User: The target is a Knr4/Smi1-like domain-containing protein from Flavobacterium.

Target sequence: MRKLTLSDRFLPHQFIRIENEIGIKIPHTIRDFISEYADLSVKENKFINNDGKLFEISQFITYRMMYDFIKEFKEEGLGKKLPFAIDNGGWVFCISFDEESMDKILLYEMEMEWKAKNDTFEFVANNFEDFINGLQEKTI

Starting binder: MLSKKEKLHLGSTLANRFVKENRDPETARKIIDLLAEVMGEKKARKYFKKMTKRFYKLRGKEFPEE

Predicted structure:
Amino acid sequence: MRKLTLSDRFLPHQFIRIENEIGIKIPHTIRDFISEYADLSVKENKFINNDGKLFEISQFITYRMMYDFIKEFKEEGLGKKLPFAIDNGGWVFCISFDEESMDKILLYEMEMEWKAKNDTFEFVANNFEDFINGLQEKTI
Amino acid sequence: MLSKKEKLHLGSTLANRFVKENRDPETARKIIDLLAEVMGEKKARKYFKKMTKRFYKLRGKEFPEE
């Protein structure tokens, strides 16, 4: 059985469109990771923060998902956030490009009319590299 | 006892499963009742509809009316 090559799940112009929509520049290492893992689930899907709180990835998102979330963030006035994954409840892991939270990994907890804006994001990790490198298959 | 945030997340997780696996009306009612503990009946129905719409969209499917 011959080996086949998978199609790219993100095209270069799609990243440019995302960058222009948010007003950010995505570091190439992060962009390459997002392109490689888009639409996939991984076995190392658990992150435990310093407080012992468990976060779980359901899947890394597609371009369409990313574009739809950034439009929602713009409409809701939620700042410059780059979504990259969702959890089992559909809450969204994001990289912050806002000055007050630059580089931090935040979890977007689905917005409701009655929910205060400052309760919308929960801190997960200090940066993308720490988050990805901290992913585990099992909790001890 | 689950916190308000934990109940919201559980409700959203169950809504995702509801869209993916089983869409019977009784399951929908139970999810709405859980959410209502956090936000009241009317807002719970609105939130459940919003969540299920999102999960249908993520799967490339049309949201059924009501």

Advisor: All structures and effects on binding here are computed estimates, untested by experiment.

User: The first mutant has L8I, F18W and E62P. Binder L8, in helix 1, rests against target W114; the other two make no steady contact. Do these replacements favour predicted binding or disfavour it?

Advisor: They favour it, so this becomes the parent, the best design so far and the base for further replacements. I8 meets target M112, and binder H9 gains target G89. Isoleucine's branching may seat the helix better, though its effect isn't isolated.

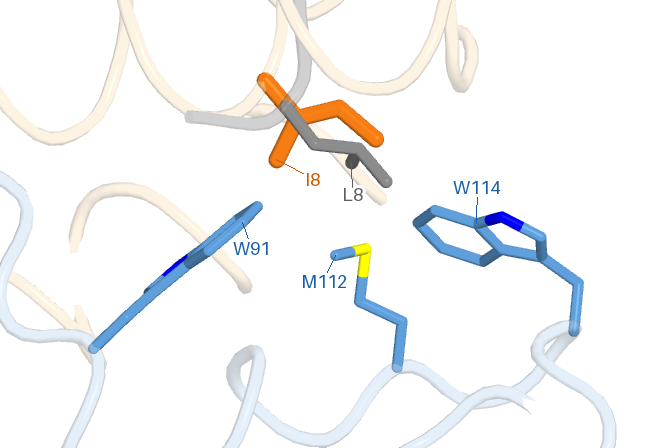
L8I, old side chain gray and new orange, with target W91, M112 and W114 in blue. Dashes in these pictures mark polar contacts in a single prediction; the text counts only contacts that most of the models share.

User: Binder K5 touches target W91 and pairs with E109, I8 touches target M112, and K57 pairs with target D68. Do K5G, I8L and K57E reduce predicted binding?

Advisor: Yes, they reduce it. No reliable bound arrangement emerges, so the new contacts are unknown. Plausibly, two salt bridges go, glutamate repels target D68, and flexible glycine weakens helix 1.

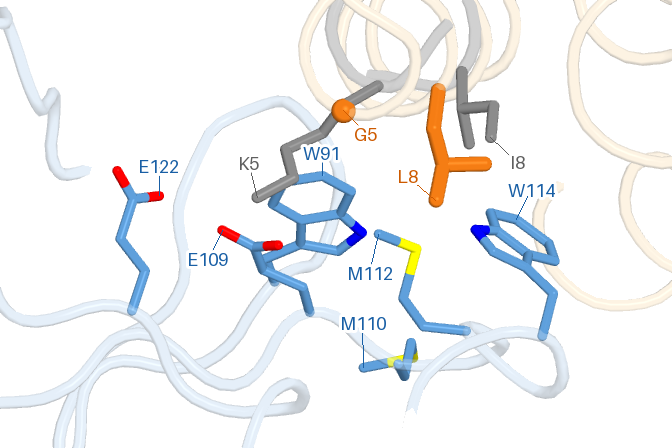
I8L and K5G, with target W91, E109, M112 and W114.

User: Binder T13 touches target N88, and L58, in helix 3, touches target M65. Is the T13V, L58V mutant predicted to bind more tightly than the parent?

Advisor: Yes, far more tightly, and it becomes the parent. V13 covers target N88 and G89, while V58 keeps M65 and adds a backbone hydrogen bond to target R64. Binder S12 and Y47 gain hydrogen bonds to target W91 and E109 respectively, and binder K46 reaches target W114. Compact nonpolar side chains may let both helices settle better, but the credit is shared.

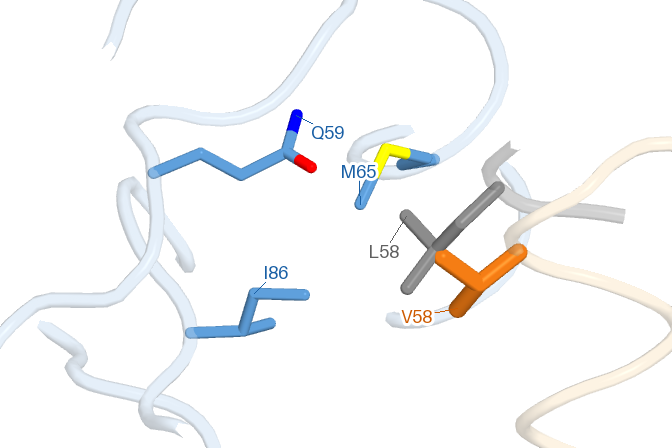
L58V, with target Q59, M65 and I86.

User: Binder L34, in helix 2, and K61, in a loop, have no lasting target contact. With L34F and K61L, is modelled binding tightened or loosened?

Advisor: Loosened, by the look of it. Neither new residue engages the target, yet binder S12 loses its bond to target W91, and binder Y47 switches from target E109 to W91. The larger ring may disturb the binder's own packing.

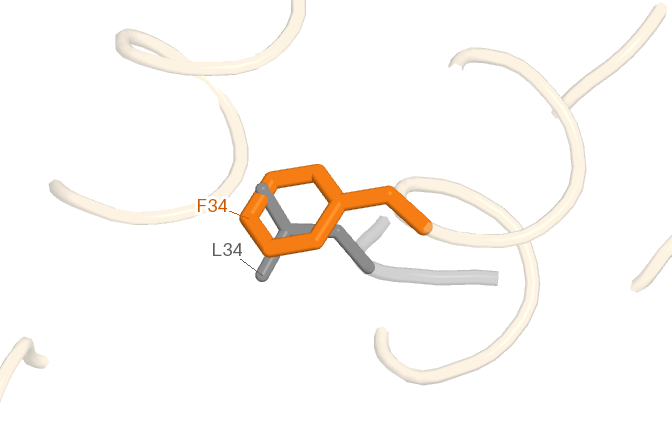
L34F, with no target residue near enough to draw.

User: Binder R17 has no steady partner, while F55 lies against target G89 and G90. Do R17Y and F55L favour predicted binding or disfavour it?

Advisor: Neither, it seems, so the parent stays. Y17 remains unengaged and L55 only grazes the glycines. Binder R54 gains target M110, perhaps offsetting the lost ring.

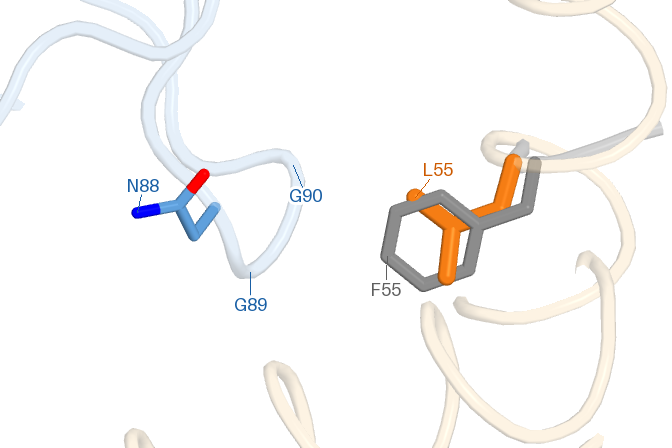
F55L, with target N88, G89 and G90.

User: Binder V13 covers target N88 and G89; K50 lies along target M110 and M112 and bonds to E111. Do V13Q and K50Y reduce predicted binding?

Advisor: Yes, sharply. Q13 keeps only N88, while Y50 keeps M110 and hydrogen-bonds to target E72. Lysine probably suits this spot because its chain packs against methionines while its charge pairs with E111, though glutamine may also cost something.

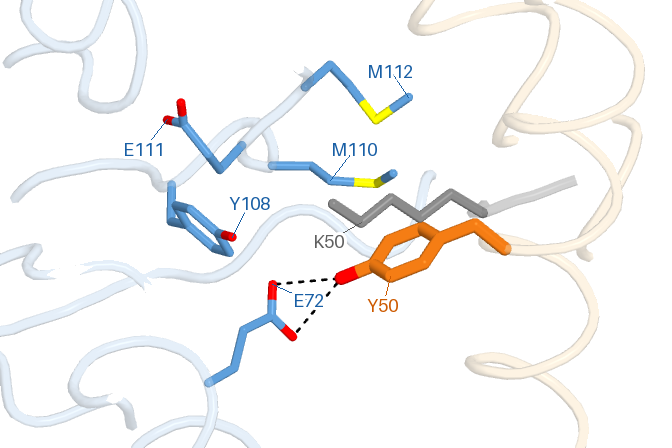
K50Y, with target E72, M110, E111 and M112.

User: Binder R17, L35 and K42, one per helix, all lack steady target contacts. Is the R17Y, L35I, K42E mutant expected to bind more tightly than the parent?

Advisor: No, far less tightly. The new residues stay unengaged, but binder S12 and Y47 lose their original hydrogen bonds, and K46 leaves target W114. Direct contacts don't explain this; altered helix packing or added negative charge facing an acidic site might.

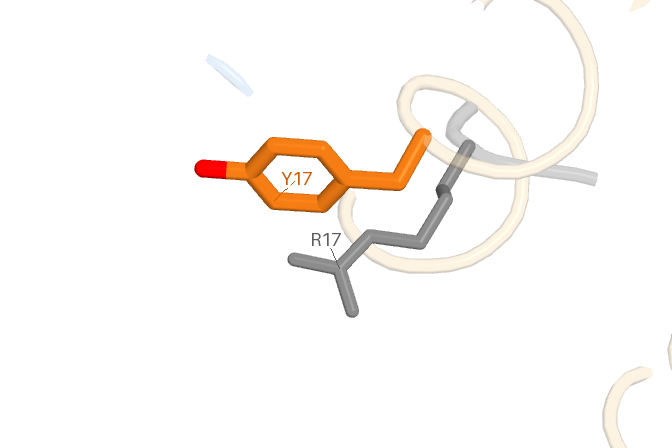
R17Y, with no target residue within drawing range.

User: In the parent, I8 touches target W91, and M51, in helix 3, touches target M110. With I8L and M51Q, is predicted binding tightened or loosened?

Advisor: Greatly loosened, it appears. L8 merely brushes target E111, and Q51 hardly reaches target G89 and M110. A polar amide is probably a poor substitute in a methionine-to-methionine contact, although either replacement could be responsible.

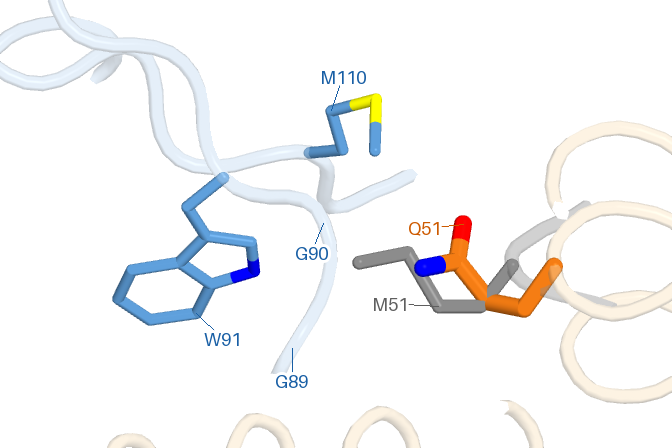
M51Q, with target G89, G90, W91 and M110.

User: Binder H9 hydrogen-bonds to target D87 and leans on W91; M51 meets target M110. Do H9W and M51W favour modelled binding or disfavour it?

Advisor: They strongly disfavour it. The binder can't be placed with confidence, leaving no contacts to interpret. Two bulky indoles may simply not fit where the helices approach the target.

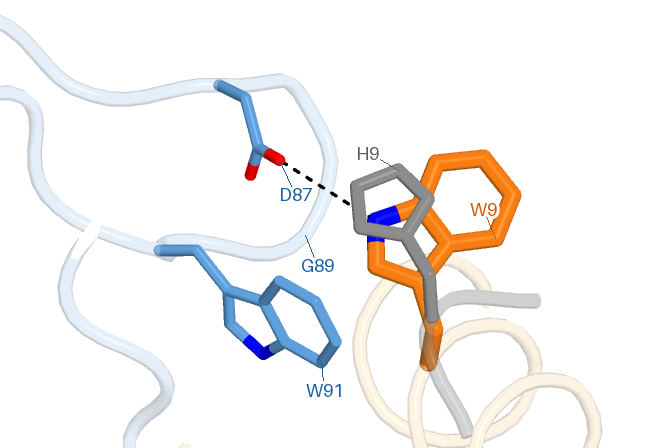
H9W, with target D87, G89 and W91.

User: Binder V13 sits on target N88 and G89, and K43, in helix 3, on target W114. Do V13S and K43W reduce predicted binding?

Advisor: Yes, by a lot. S13 scarcely reaches its loop. W43 contacts target E113 and W114, but binder K46 loses its salt bridge and packing there. Serine seems too small and polar, and tryptophan may displace a useful neighbour.

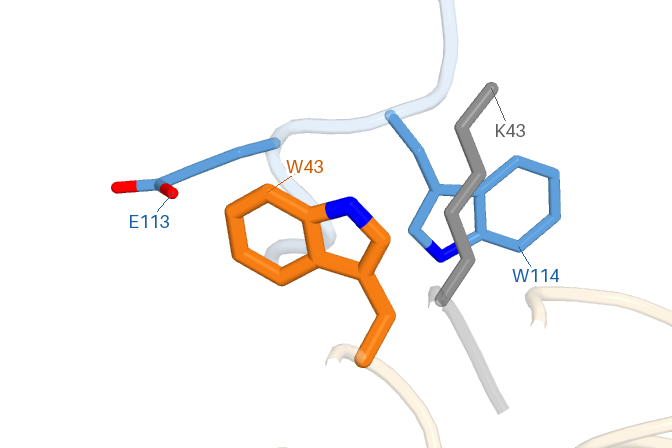
K43W, with target E113 and W114.

User: Binder N16, in helix 1, hydrogen-bonds to the backbone of target N88, and M51 touches target M110. Is the N16F, M51Q mutant predicted to bind more tightly than the parent?

Advisor: No, much less tightly. F16 trades that bond for packing against target G89 and G90, and Q51 bonds to G89's backbone. Binder R54 loses its bonds to the backbone of target G90 and E109. The gains apparently can't repay these losses.

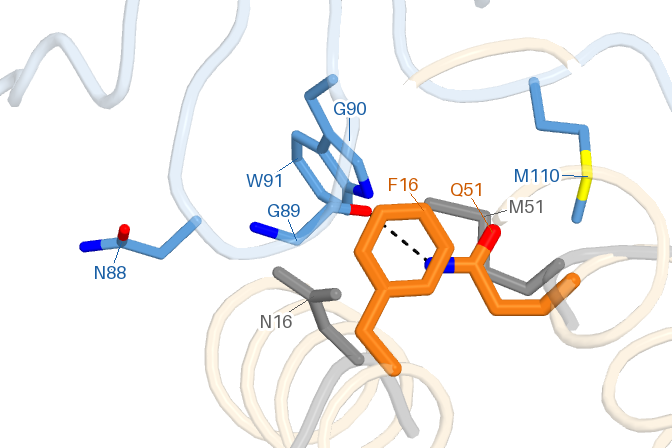
M51Q and N16F, with target N88, G89, G90 and M110.

User: N16Y and M51Q alter those same contacts with target N88 and M110. Is modelled binding tightened or loosened?

Advisor: Loosened considerably, by the look of it. Y16 touches N88 without the hydrogen bond, while Q51 keeps M110 and bonds to target G89's backbone. Tyrosine's hydroxyl probably sits too far out to stand in for asparagine's amide, but M51Q clouds the attribution.

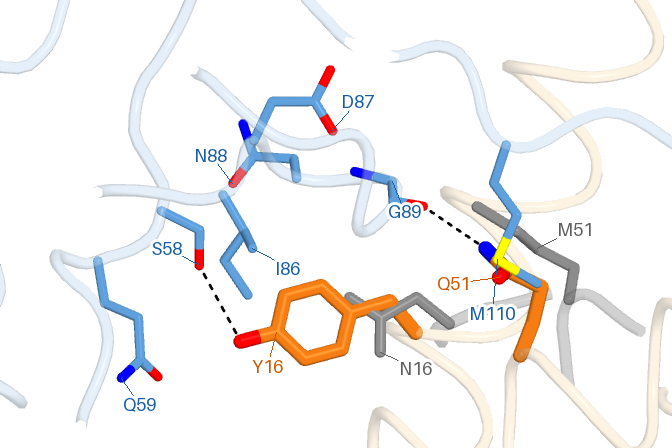
M51Q and N16Y, with target I86, N88, G89 and M110.

User: Binder V13 covers target N88 and G89, beside N16's bond to the N88 backbone. Do V13T and N16W favour predicted binding or disfavour it?

Advisor: They disfavour it heavily. T13 makes only glancing contact. W16 spreads over target I86, G89 and G90, and binder F55 loses both glycines. The indole may crowd out F55 while sacrificing the hydrogen bond.

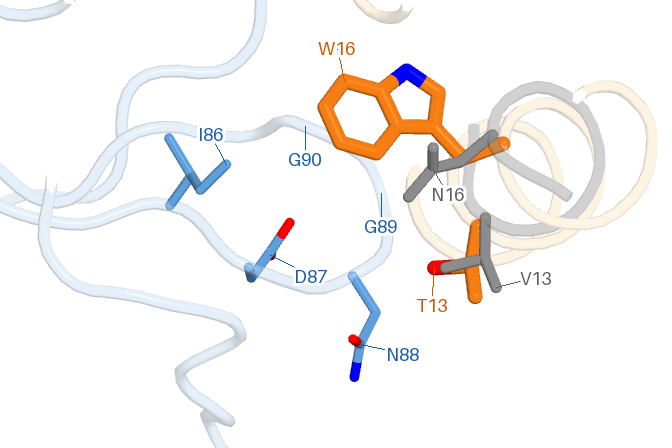
N16W and V13T, with target I86, N88, G89 and G90.

User: Binder N16 bonds to target N88, and K43 rests on target W114. Do N16T and K43L reduce computed binding?

Advisor: Yes, greatly. L43 still touches W114, but T16 only skims target N88, G89 and G90. Threonine is polar yet probably too short. Together with the aromatic replacements, this suggests the backbone bond needs asparagine's particular reach.

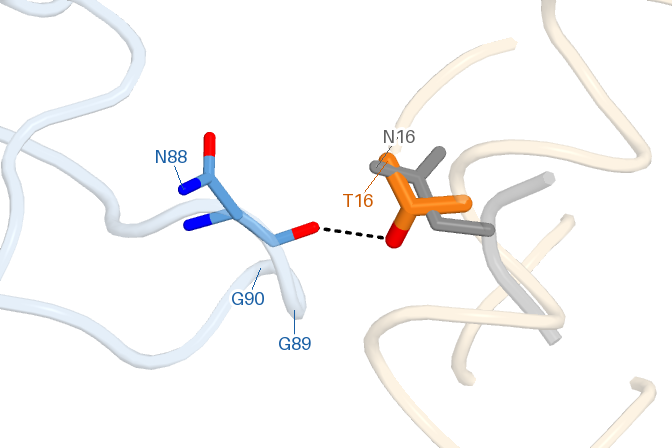
N16T, with target N88, G89 and G90.

User: Binder S12 touches target G89 and hydrogen-bonds to W91; M51 meets target M110. Is the S12M, M51Q mutant expected to bind more tightly than the parent?

Advisor: No, far less tightly. M12 and Q51 retain G89 and M110, but the W91 bond disappears, and binder K43 and K46 leave target W114. Swapping a small hydroxyl for a long side chain may shift the binder, with M51Q possibly contributing.

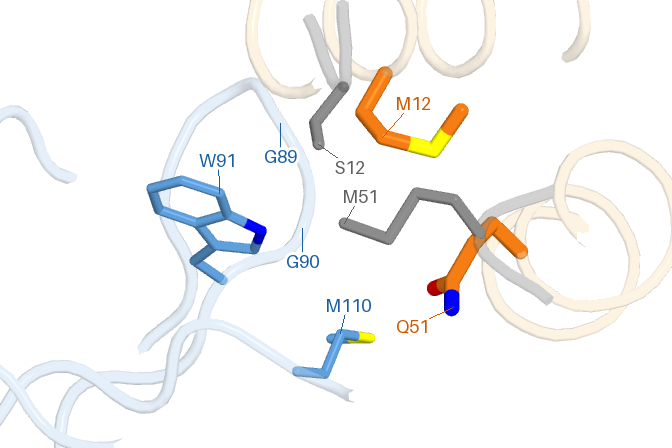
S12M and M51Q, with target G89, G90, W91 and M110.

User: Binder H9 bonds to target D87 and touches W91, while E21 and K42 have no steady partners. With H9Y, E21T and K42E, is predicted binding tightened or loosened?

Advisor: Much loosened, it appears. Y9 keeps histidine's contacts and adds target G89, and T21 and E42 stay unengaged. Binder S12 loses its W91 bond, but the contacts explain little. K42E recurs from another much weaker prediction, making its charge a suspect.

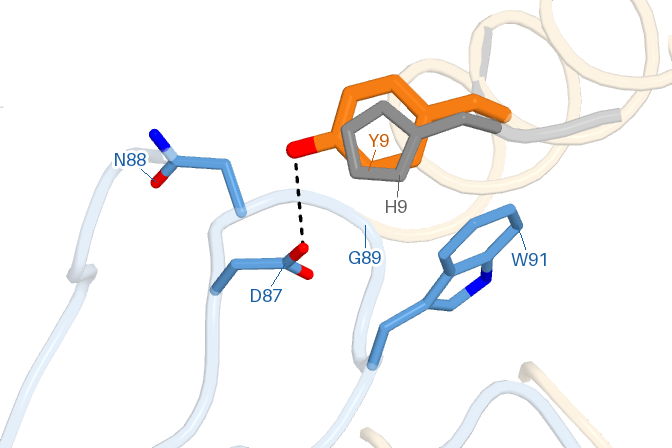
H9Y, with target D87, N88, G89 and W91.

User: Binder M39, in helix 2, grazes target W114; K57 touches target D68 and makes a backbone hydrogen bond to R64. Do M39F and K57T favour modelled binding or disfavour it?

Advisor: They strongly disfavour it. F39 settles against W114, but T57 hardly reaches D68, and binder V58 loses its bond to target R64. A long, positive side chain probably suits D68 better, which also fits the K57E mutant.

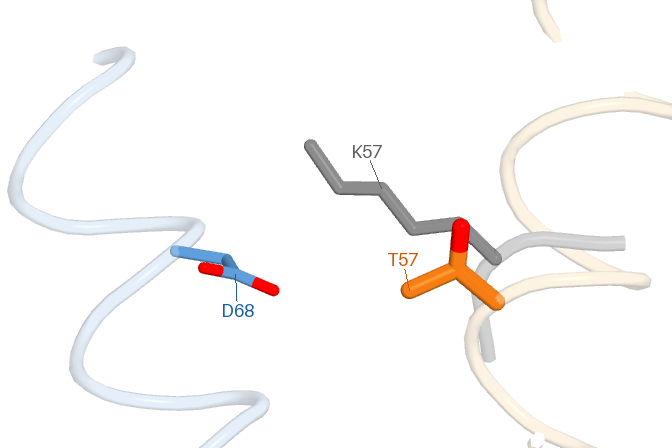
K57T, with target D68.

User: Binder I8 touches target W91, V13 covers target N88 and G89, and R17 is unengaged. Do I8L, V13I and R17K reduce predicted binding?

Advisor: Yes, steeply, despite the conservative chemistry. Contacts at those positions are unchanged and don't explain it. Elsewhere, binder S12 and Y47 lose hydrogen bonds and binder K5 nears the like-charged target K53, suggesting that small shape changes shift the interface.

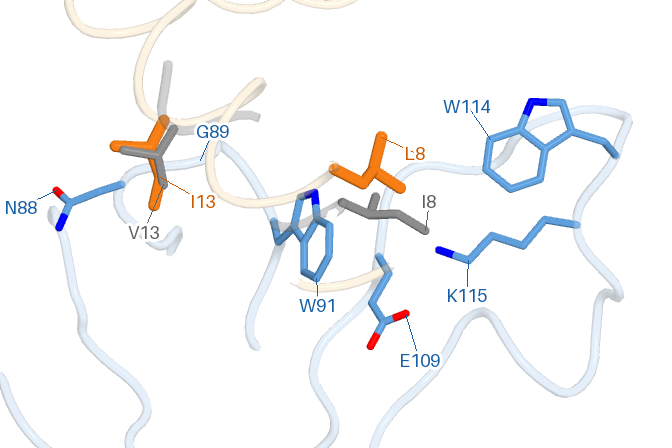
V13I and I8L, with target N88, G89, W91 and W114.

User: Binder S12 contacts target G89 and W91, M51 target M110, and V58 target R64 and M65. Is the S12M, M51Q, V58L mutant predicted to bind more tightly than the parent?

Advisor: No, much less tightly. M12 keeps G89 and L58 keeps M65, but the hydrogen bonds to W91 and R64 vanish. Q51 leaves M110 to bond with target E111. Several losses probably add up.

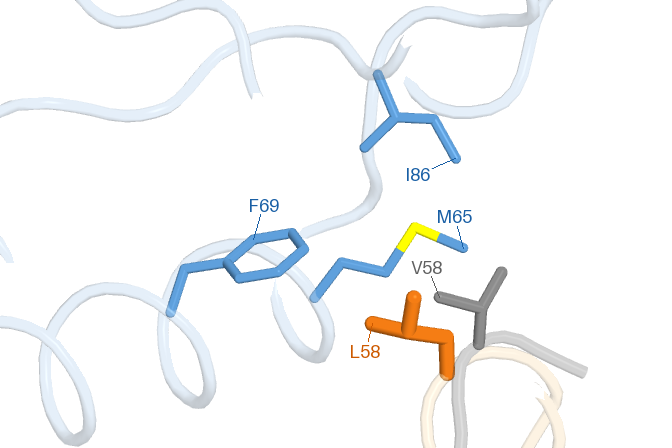
V58L, with target M65, F69 and I86.

User: Which design is best overall?

Advisor: The third mutant, carrying L8I, T13V, F18W, L58V and E62P. It is predicted to bind far better than the start, with a confidently modelled interface.

Final binder: MLSKKEKIHLGSVLANRWVKENRDPETARKIIDLLAEVMGEKKARKYFKKMTKRFYKVRGKPFPEE

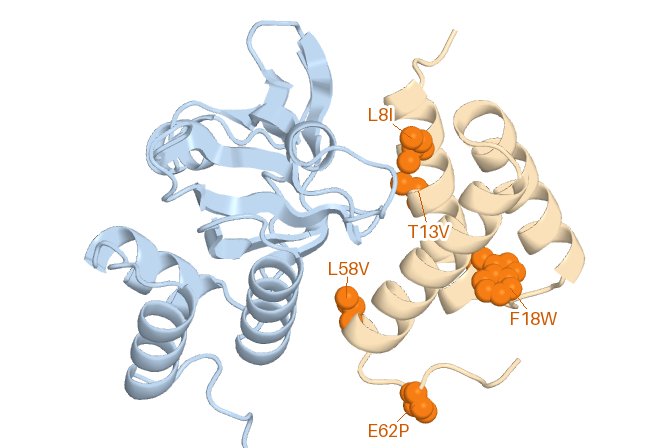
The final complex, target pale blue and binder pale orange, with side chains changed from the start as orange spheres.

User: What does this target want from a binder?

Advisor: The predictions favour a close fit between helix 1 and the target's D87 to W91 stretch, where two glycines leave backbone exposed. That means compact nonpolar side chains at binder I8 and V13, and modestly sized hydrogen-bonding ones at H9, S12 and N16, for target D87, W91 and the N88 backbone respectively.

In helix 3, they favour binder Y47 and M51 against target M110, and V58 against target M65. Long, positive side chains supply packing and charge: binder K46, K50 and R54 pair with target E113, E111 and E72, while binder K43 and K57 lie against target W114 and D68. Binder F55 covers the glycines, though leucine seems tolerated.

Because the replacements come in groups, each preference is an inference. The predictions argue against extra bulk at binder positions 9, 12 and 16, polar residues at 13 and 51, and removing helix 3's positive charges. They also favour preserving the existing hydrogen bonds, which even replacements away from the interface can disturb.